Mutating a nanobody against a ribonuclease P protein

The target is the ribonuclease P protein component from a Rhodothermaceae bacterium: MGAAPVQRFPRSMRLKRRRLIRSLFDRSNPEVESVVTANIRILYRFVPRSATGTDAPVQVGFAPGRCRNAVQRNRLRRCMREAWRTHQYLINPKNFPSAESLILMILVRSPKHVEKLSKDIVQAMRSLSNRLNRYQEGVTSGP

The starting nanobody, numbered sequentially rather than by an antibody scheme, is: QVQLVESGGGLVQPGRSLRLSCAASGYILSVNGMAWYRQAPGKQRELVASIKLDGSTYYADSVKGRFTISRDNGKNTVYLQMNSLKPEDTAVYYCNVGPFRYWGQGTQVTVSS

Modelled complex:
Amino acid sequence: MGAAPVQRFPRSMRLKRRRLIRSLFDRSNPEVESVVTANIRILYRFVPRSATGTDAPVQVGFAPGRCRNAVQRNRLRRCMREAWRTHQYLINPKNFPSAESLILMILVRSPKHVEKLSKDIVQAMRSLSNRLNRYQEGVTSGP
Amino acid sequence: QVQLVESGGGLVQPGRSLRLSCAASGYILSVNGMAWYRQAPGKQRELVASIKLDGSTYYADSVKGRFTISRDNGKNTVYLQMNSLKPEDTAVYYCNVGPFRYWGQGTQVTVSS
């Protein structure tokens, strides 16, 4: 029996810089890509680590979308955060470009099915993980 | 080892066409987007055209209607069809594969009488 590792989500992993967040919503920016599920969209790109203001290799933000009230918005945000926190191991920074950080925003597309939101986030994270790993097929360090 | 090789540049007269190619190796275009940039002497590199994973495209205003970006995932290659070329299109053209910011060496396009 082994204890599950502590899955922390410290402030350094939170995407807060407005300029970086804005860059993820710039549709003309070819560095931005997306993963889409029924209820979730992830927008992501790499930036120099120095641009993030931290040493964290990944920063994430959450956009629960338009909600009837603050209670629903806070509930959605907490759900999104927990799904990310418990599955962040899927995103392995070992193979990121040197001195770069992944920044991403997770957006709710349809808030009607809050109980299914976690599953969609995890599905989107698995899809992202597959893309990040597959780009490395045939990419190796030289001898 | 990611390698991007641009080709298809050259010297052409105004009004003519060129087709640029960017062949990628060590990288899978079917799971990533692609962009063409250009840089004229003394100017900053500017985005010309891009194609995302979902097939959506973007074009700079200066090339809309004249340039077309496309890709062939089976050949791991992206193309830029450049029609009605103008002297202002003279530049080194670079392909770039996002989101990972890999760059090719560039191919020179010169439009002159």

Every structure and outcome here is a computed prediction, and none comes from a measurement.

What happens with A35Y and F100Y together? The binder's framework Ala35 rests on target Pro30, while Phe100 in CDR3 lies against target Phe46, Pro97, Leu132 and Tyr135.

Result: The modelled interaction gets much weaker, so the starting design remains the incumbent. No reliable pose emerges. Tyrosine may be too bulky at position 35, but the two effects cannot be separated.

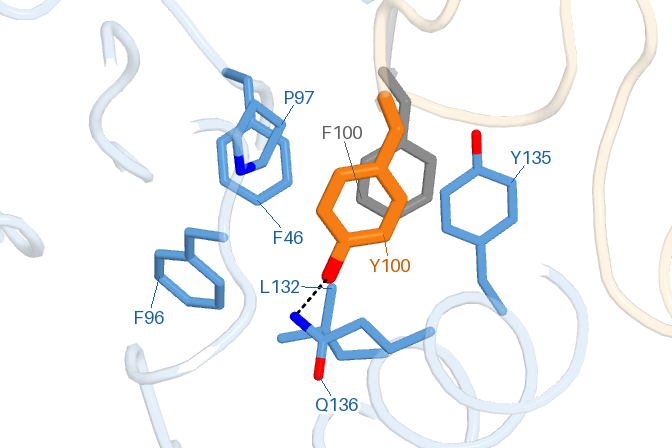
F100Y near target Phe46, Pro97, Leu132 and Tyr135, with the old side chain gray, the new one orange and target residues blue. Only one of the repeated predictions is pictured each time, with dashes for its possible hydrogen bonds; the description keeps to bonds found in a majority of the models.

How does L53R fare? Leu53 in CDR2 touches target Glu33 and Arg131, and its backbone hydrogen-bonds to that glutamate.

Result: The variant is predicted to bind worse and cannot be placed with confidence. Arginine might pair with Glu33, but repulsion from Arg131 may outweigh that.

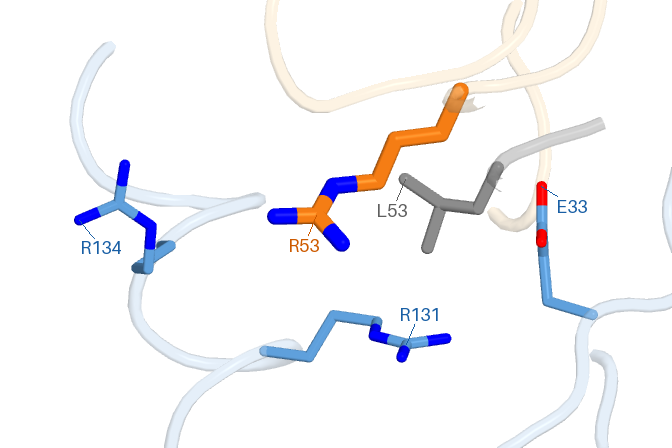
L53R beside target Glu33, Arg131 and Arg134.

What about K52F with F100D? Lys52 in CDR2 hydrogen-bonds to the backbone of target Val32, and binder Phe100 occupies the nonpolar patch around target Pro97.

Result: Binding is far less likely, by the model, and the pose is uncertain. Phenylalanine's side chain cannot donate a hydrogen bond and aspartate is costly to bury, so either could be responsible.

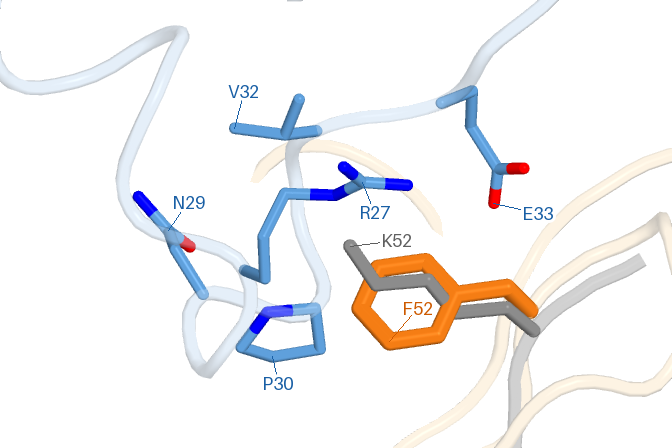
K52F near target Asn29, Val32 and Glu33.

What follows from S50G and R101K? Ser50 in CDR2 touches target Pro30. Arg101 in CDR3 forms a salt bridge with target Glu100, contacts target Glu31 and Pro48, and sits near the like-charged target Arg45.

Result: A weaker binder is expected, with no dependable pose. Glycine may give up packing, or lysine may replace arginine's broad charged group poorly.

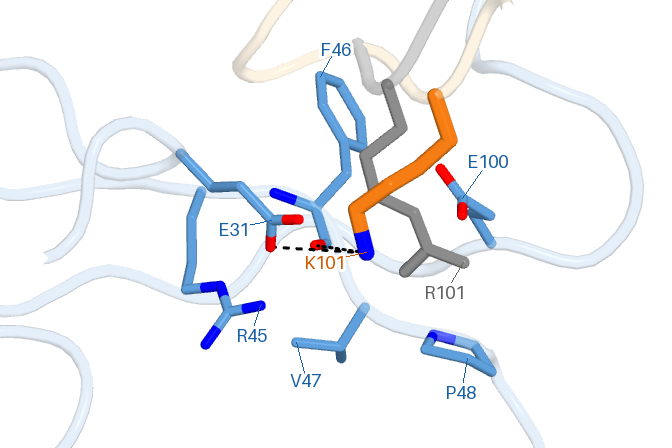
R101K among target Glu31, Arg45, Pro48 and Glu100.

What does R101M do alone, placing methionine where the binder's arginine pairs with target Glu100?

Result: The modelled interaction weakens. The new contacts are unresolved, but losing the salt bridge plausibly costs more than is gained by easing repulsion from target Arg45.

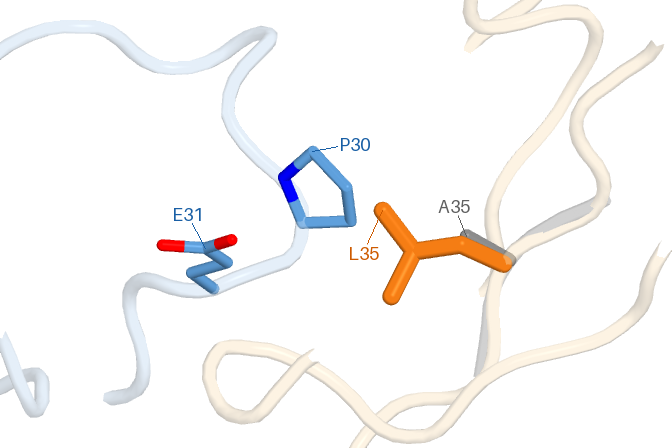
A35L, laid onto the earlier design's pose, beside target Pro30 and Glu31.



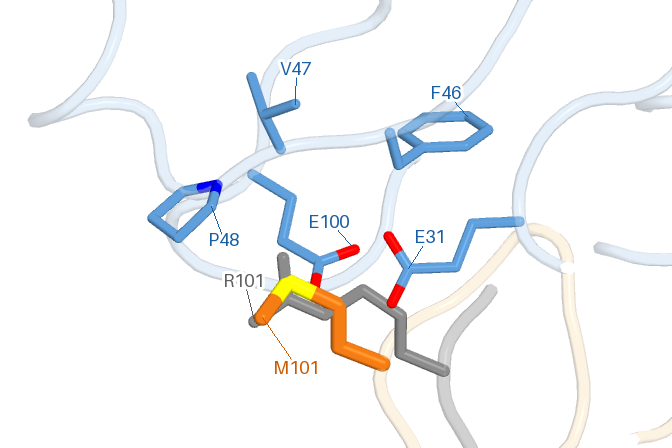
R101M near target Glu31, Pro48 and Glu100.

And what of G26A with A35L, tried just before R101M on the same incumbent? Gly26 in CDR1 grazes target Gly138, and framework Ala35 meets target Pro30.

Result: This variant is predicted to bind much worse and has no settled pose. Both variants that enlarge binder Ala35 fare badly, which suggests crowding, although each carries another mutation.

How does the charge reversal K52E play out, where the binder's lysine donates a hydrogen bond to the backbone of target Val32?

Result: The variant is much less likely to bind, by the model, and its placement is unclear. Glutamate cannot normally donate that bond and may be repelled by target Glu33.

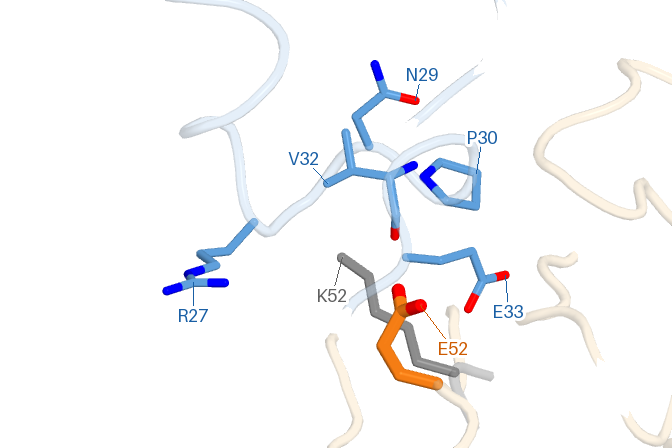
K52E beside target Asn29, Val32 and Glu33.

What comes of Y102R in CDR3, where Tyr102 only brushes target Tyr135?

Result: It is predicted to bind better and becomes the incumbent. Arg102 also just brushes Tyr135. Binder Arg101 gains a hydrogen bond to the backbone of target Phe46, while binder Pro99 loses contact with that residue. These changes do not clearly explain the gain.

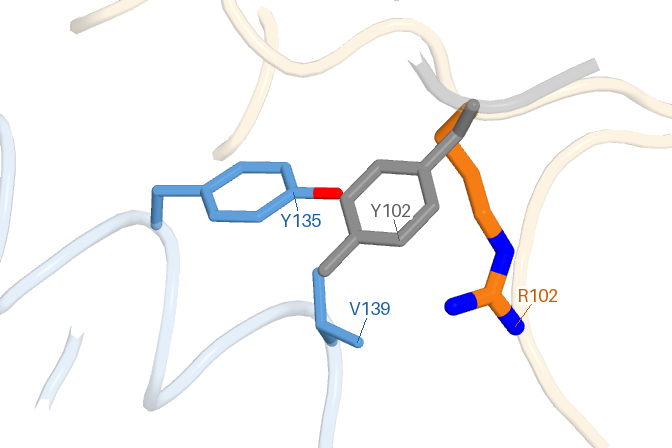
Y102R near target Tyr135 and Val139.

What if G98F puts a ring on CDR3 where Gly98 scarcely reaches target Pro30?

Result: The modelled interaction gets stronger, and the mutation is kept. Phe98 lies against target Pro30 and Glu31, and the pose shifts. Binder Pro99 now meets target Phe46, Pro97 and Tyr135, while binder Phe100 and Arg101 lose packing against target Phe46 and Glu31, respectively. The ring probably fills space that glycine left empty.

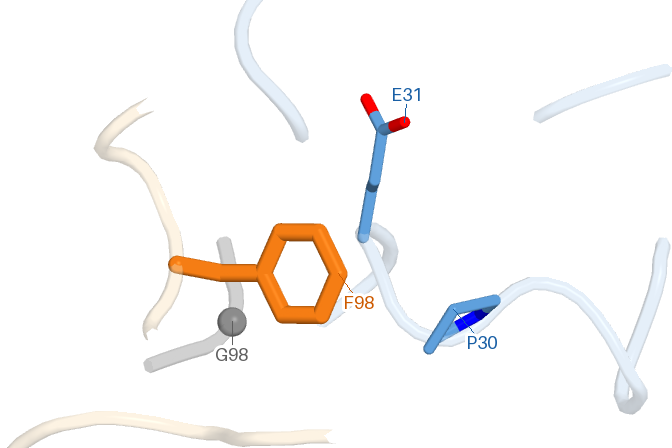
G98F beside target Pro30 and Glu31.

Does S56T matter? Ser56 in CDR2 has no lasting contact with the target.

Result: Predicted binding is essentially unchanged, and the incumbent keeps its serine. Threonine makes no steady contact either, which likely explains the indifference.

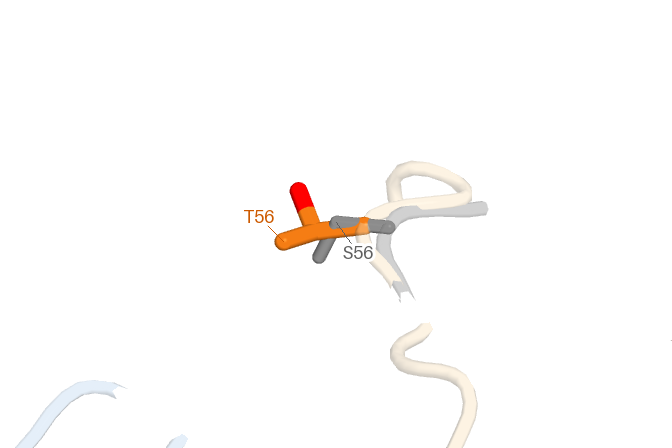
S56T, with no target residue close enough to draw.

What do N32H and L53I do together? Asn32 in CDR1 skims target Tyr135, and binder Leu53 lies against target Glu33 and Arg131.

Result: A much stronger binder is expected, and both mutations carry forward. His32 settles against Tyr135, while Ile53 retains leucine's contacts. Binder Val2 trades target Val139 for Glu137, binder Tyr27 hydrogen-bonds to that glutamate, and binder Ile28 reaches target Arg134. Contact between the histidine and tyrosine rings is a plausible cause, but neither mutation is tested alone.

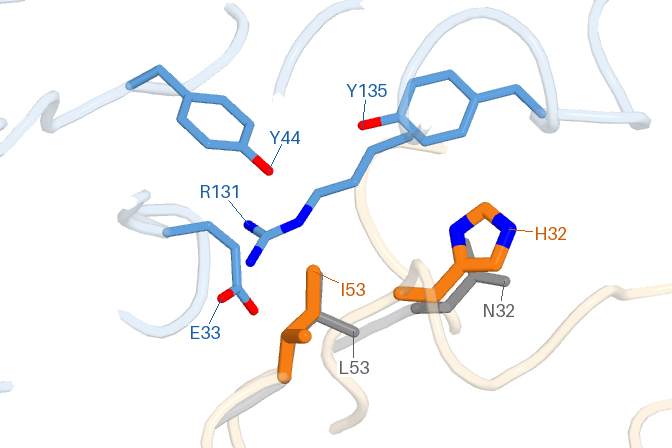
N32H and L53I with target Glu33, Tyr44, Arg131 and Tyr135.

How do K52R and I53A compare with this incumbent? Binder Lys52 now hydrogen-bonds to the backbones of target Asn29 and Val32 and touches target Glu33. Binder Ile53 contacts target Glu33 and Arg131.

Result: The pair is predicted to bind worse. Arg52 adds a hydrogen bond to the backbone of target Arg27, but Ala53 loses packing against Glu33. Binder Asp54 bonds to target Ser34 yet approaches the like-charged Glu33, and target Glu137 loses its bond to binder Tyr27 and its packing with binder Arg102. Lost packing and repulsion may outweigh the added bonds.

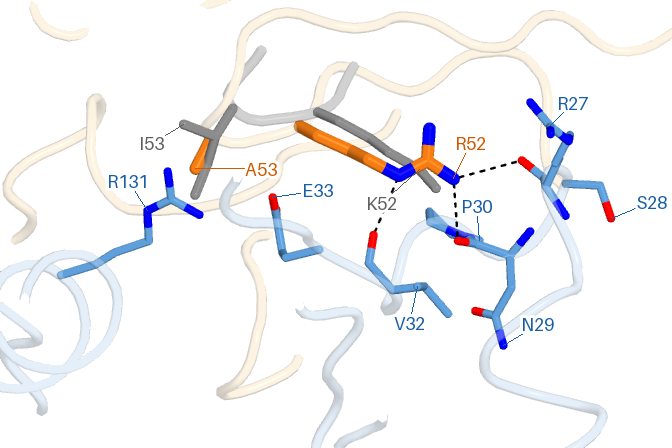
K52R and I53A near target Arg27, Asn29, Val32, Glu33 and Arg131.

What happens when F98S exchanges the binder's ring on target Pro30 and Glu31 for a small polar group?

Result: The modelled interaction becomes far weaker. Ser98 hydrogen-bonds to the backbone of Pro30, which binder Ala35 also touches again. However, binder Val2 and Tyr27 lose target Glu137, and binder Val31 loses target Arg131. The ring seems to support the wider pose in a way the hydrogen bond cannot.

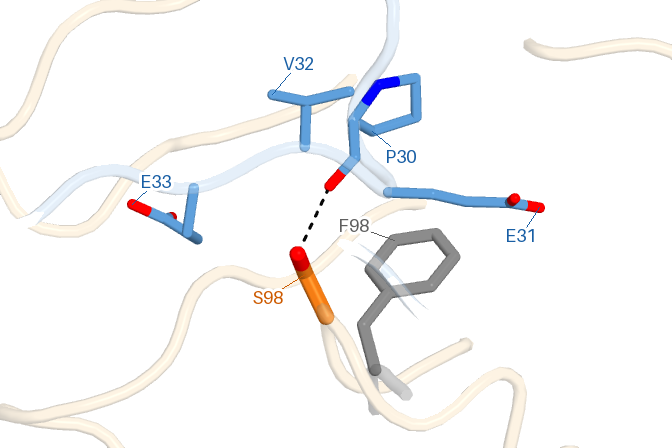
F98S beside target Pro30, Glu31, Val32 and Glu33.

What about Y27R, which puts a positive charge where Tyr27 in CDR1 hydrogen-bonds to target Glu137?

Result: By the model, binding is much less likely. Arg27 forms no salt bridge and merely grazes target Gly138. Binder Val2, Ile28 and Val31 lose their respective contacts with target Glu137, Arg134 and Arg131, suggesting that tyrosine helps position CDR1.

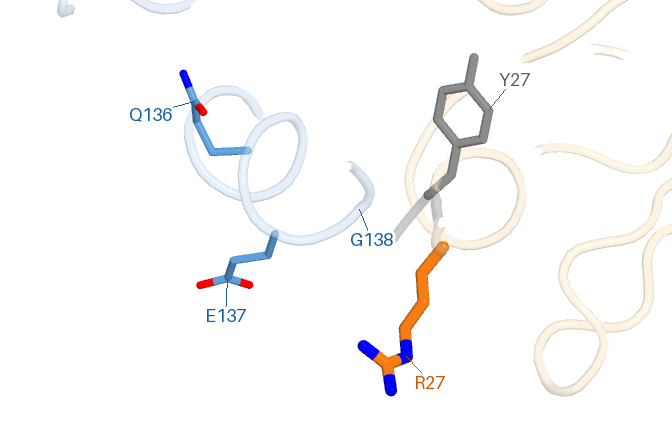
Y27R near target Gln136, Glu137 and Gly138.

How does F100P fare, now that binder Phe100 touches target Pro97, Tyr135 and Glu137?

Result: It is expected to be a weaker binder. Proline keeps Pro97 and Tyr135 but misses Glu137. Binder Tyr27 loses its hydrogen bond, and binder Ile28 and Pro99 part from target Arg134 and Pro97, respectively. Shorter reach or a more constrained backbone may be the cause.

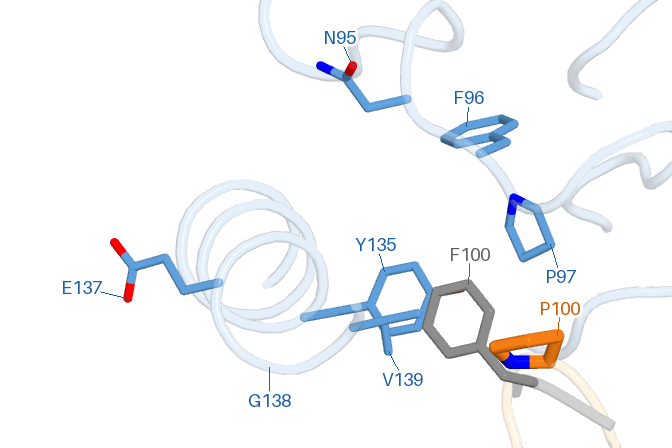
F100P with target Pro97, Tyr135 and Glu137.

What does F100Y do by itself, adding a hydroxyl to the same binder ring?

Result: The variant is predicted to bind about as well, and the incumbent stands. Tyr100 keeps target Pro97 and Glu137 but leaves target Tyr135, and binder Tyr27 loses its hydrogen bond. Either aromatic ring apparently serves. This casts suspicion on A35Y in the first variant, though the background has since changed.

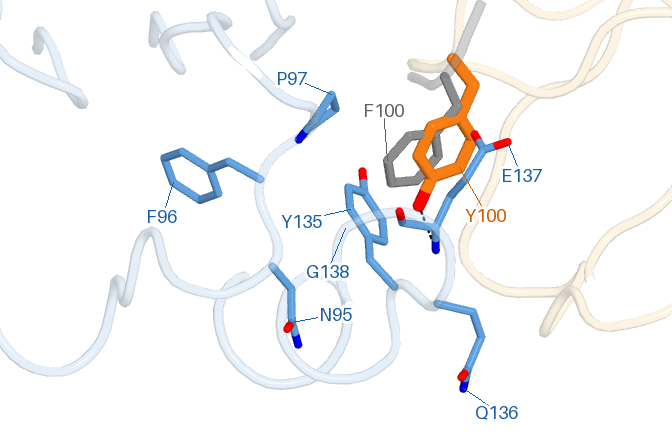
F100Y near target Pro97, Tyr135 and Glu137.

What is the effect of R102N? Binder Arg102 now lies against target Glu137 and forms a salt bridge with it.

Result: The modelled interaction holds roughly steady, and the mutation is not adopted. Asn102 has no stable contact, and binder Val2 and Tyr27 also lose Glu137. Contacts with this glutamate may therefore contribute little.

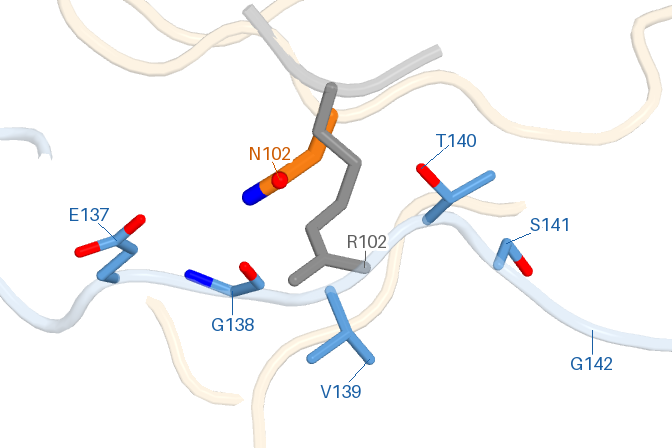
R102N beside target Glu137, Gly138 and Val139.

What if F100P is combined with the reversion R102Y? Both incumbent residues touch target Glu137, and Phe100 also meets target Pro97 and Tyr135.

Result: Predicted binding is worse. Pro100 retains only Pro97 and Tyr135, Tyr102 finds no steady partner, and binder Val2 and Tyr27 lose Glu137. The outcome resembles that of F100P alone, so proline may be enough to account for it.

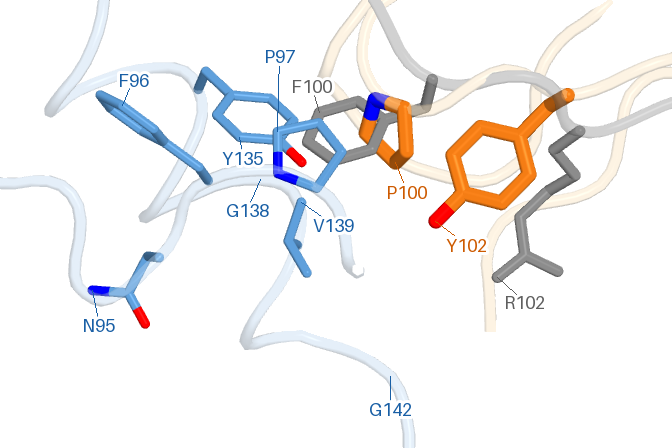
F100P and R102Y near target Pro97, Tyr135 and Val139.

The best design overall carries N32H, L53I, G98F and Y102R. It has a confidently modelled interface and is predicted to bind far better than the start: QVQLVESGGGLVQPGRSLRLSCAASGYILSVHGMAWYRQAPGKQRELVASIKIDGSTYYADSVKGRFTISRDNGKNTVYLQMNSLKPEDTAVYYCNVFPFRRWGQGTQVTVSS

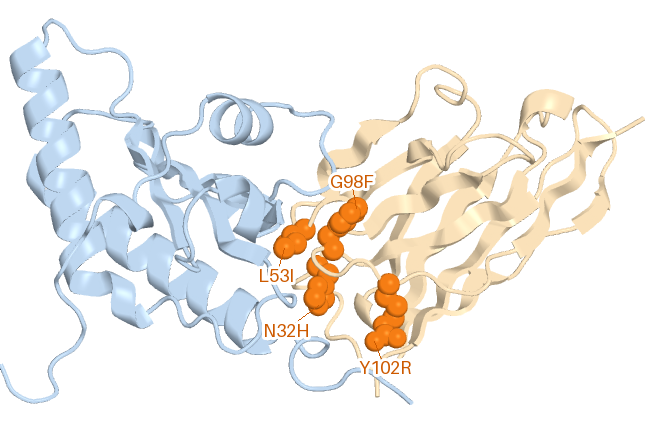
The final complex, with the target pale blue, the binder pale orange and the side chains that differ from the start as orange spheres.

Against this target, the predictions favor a binder that covers two regions. Around target Pro30 to Glu33, they favor a large ring at binder position 98, a positive hydrogen-bond donor at 52 and a branched nonpolar side chain at 53. Around target Pro97 and Arg131 to Tyr135, they favor binder Pro99, an aromatic residue at 100 and a closely fitting CDR1 with Tyr27 and His32, the latter tested only alongside Ile53. Binder Arg101 is preferred opposite target Glu31 and Glu100, whereas binder position 56 tolerates threonine and 102 tolerates asparagine.

The binder changes that the predictions discourage are a negative charge at 52, arginine at 27 or 53, a small residue at 98, proline at 100, loss of charge at 101 and probably bulk at 35. In these models, an added hydrogen bond does not make up for lost packing.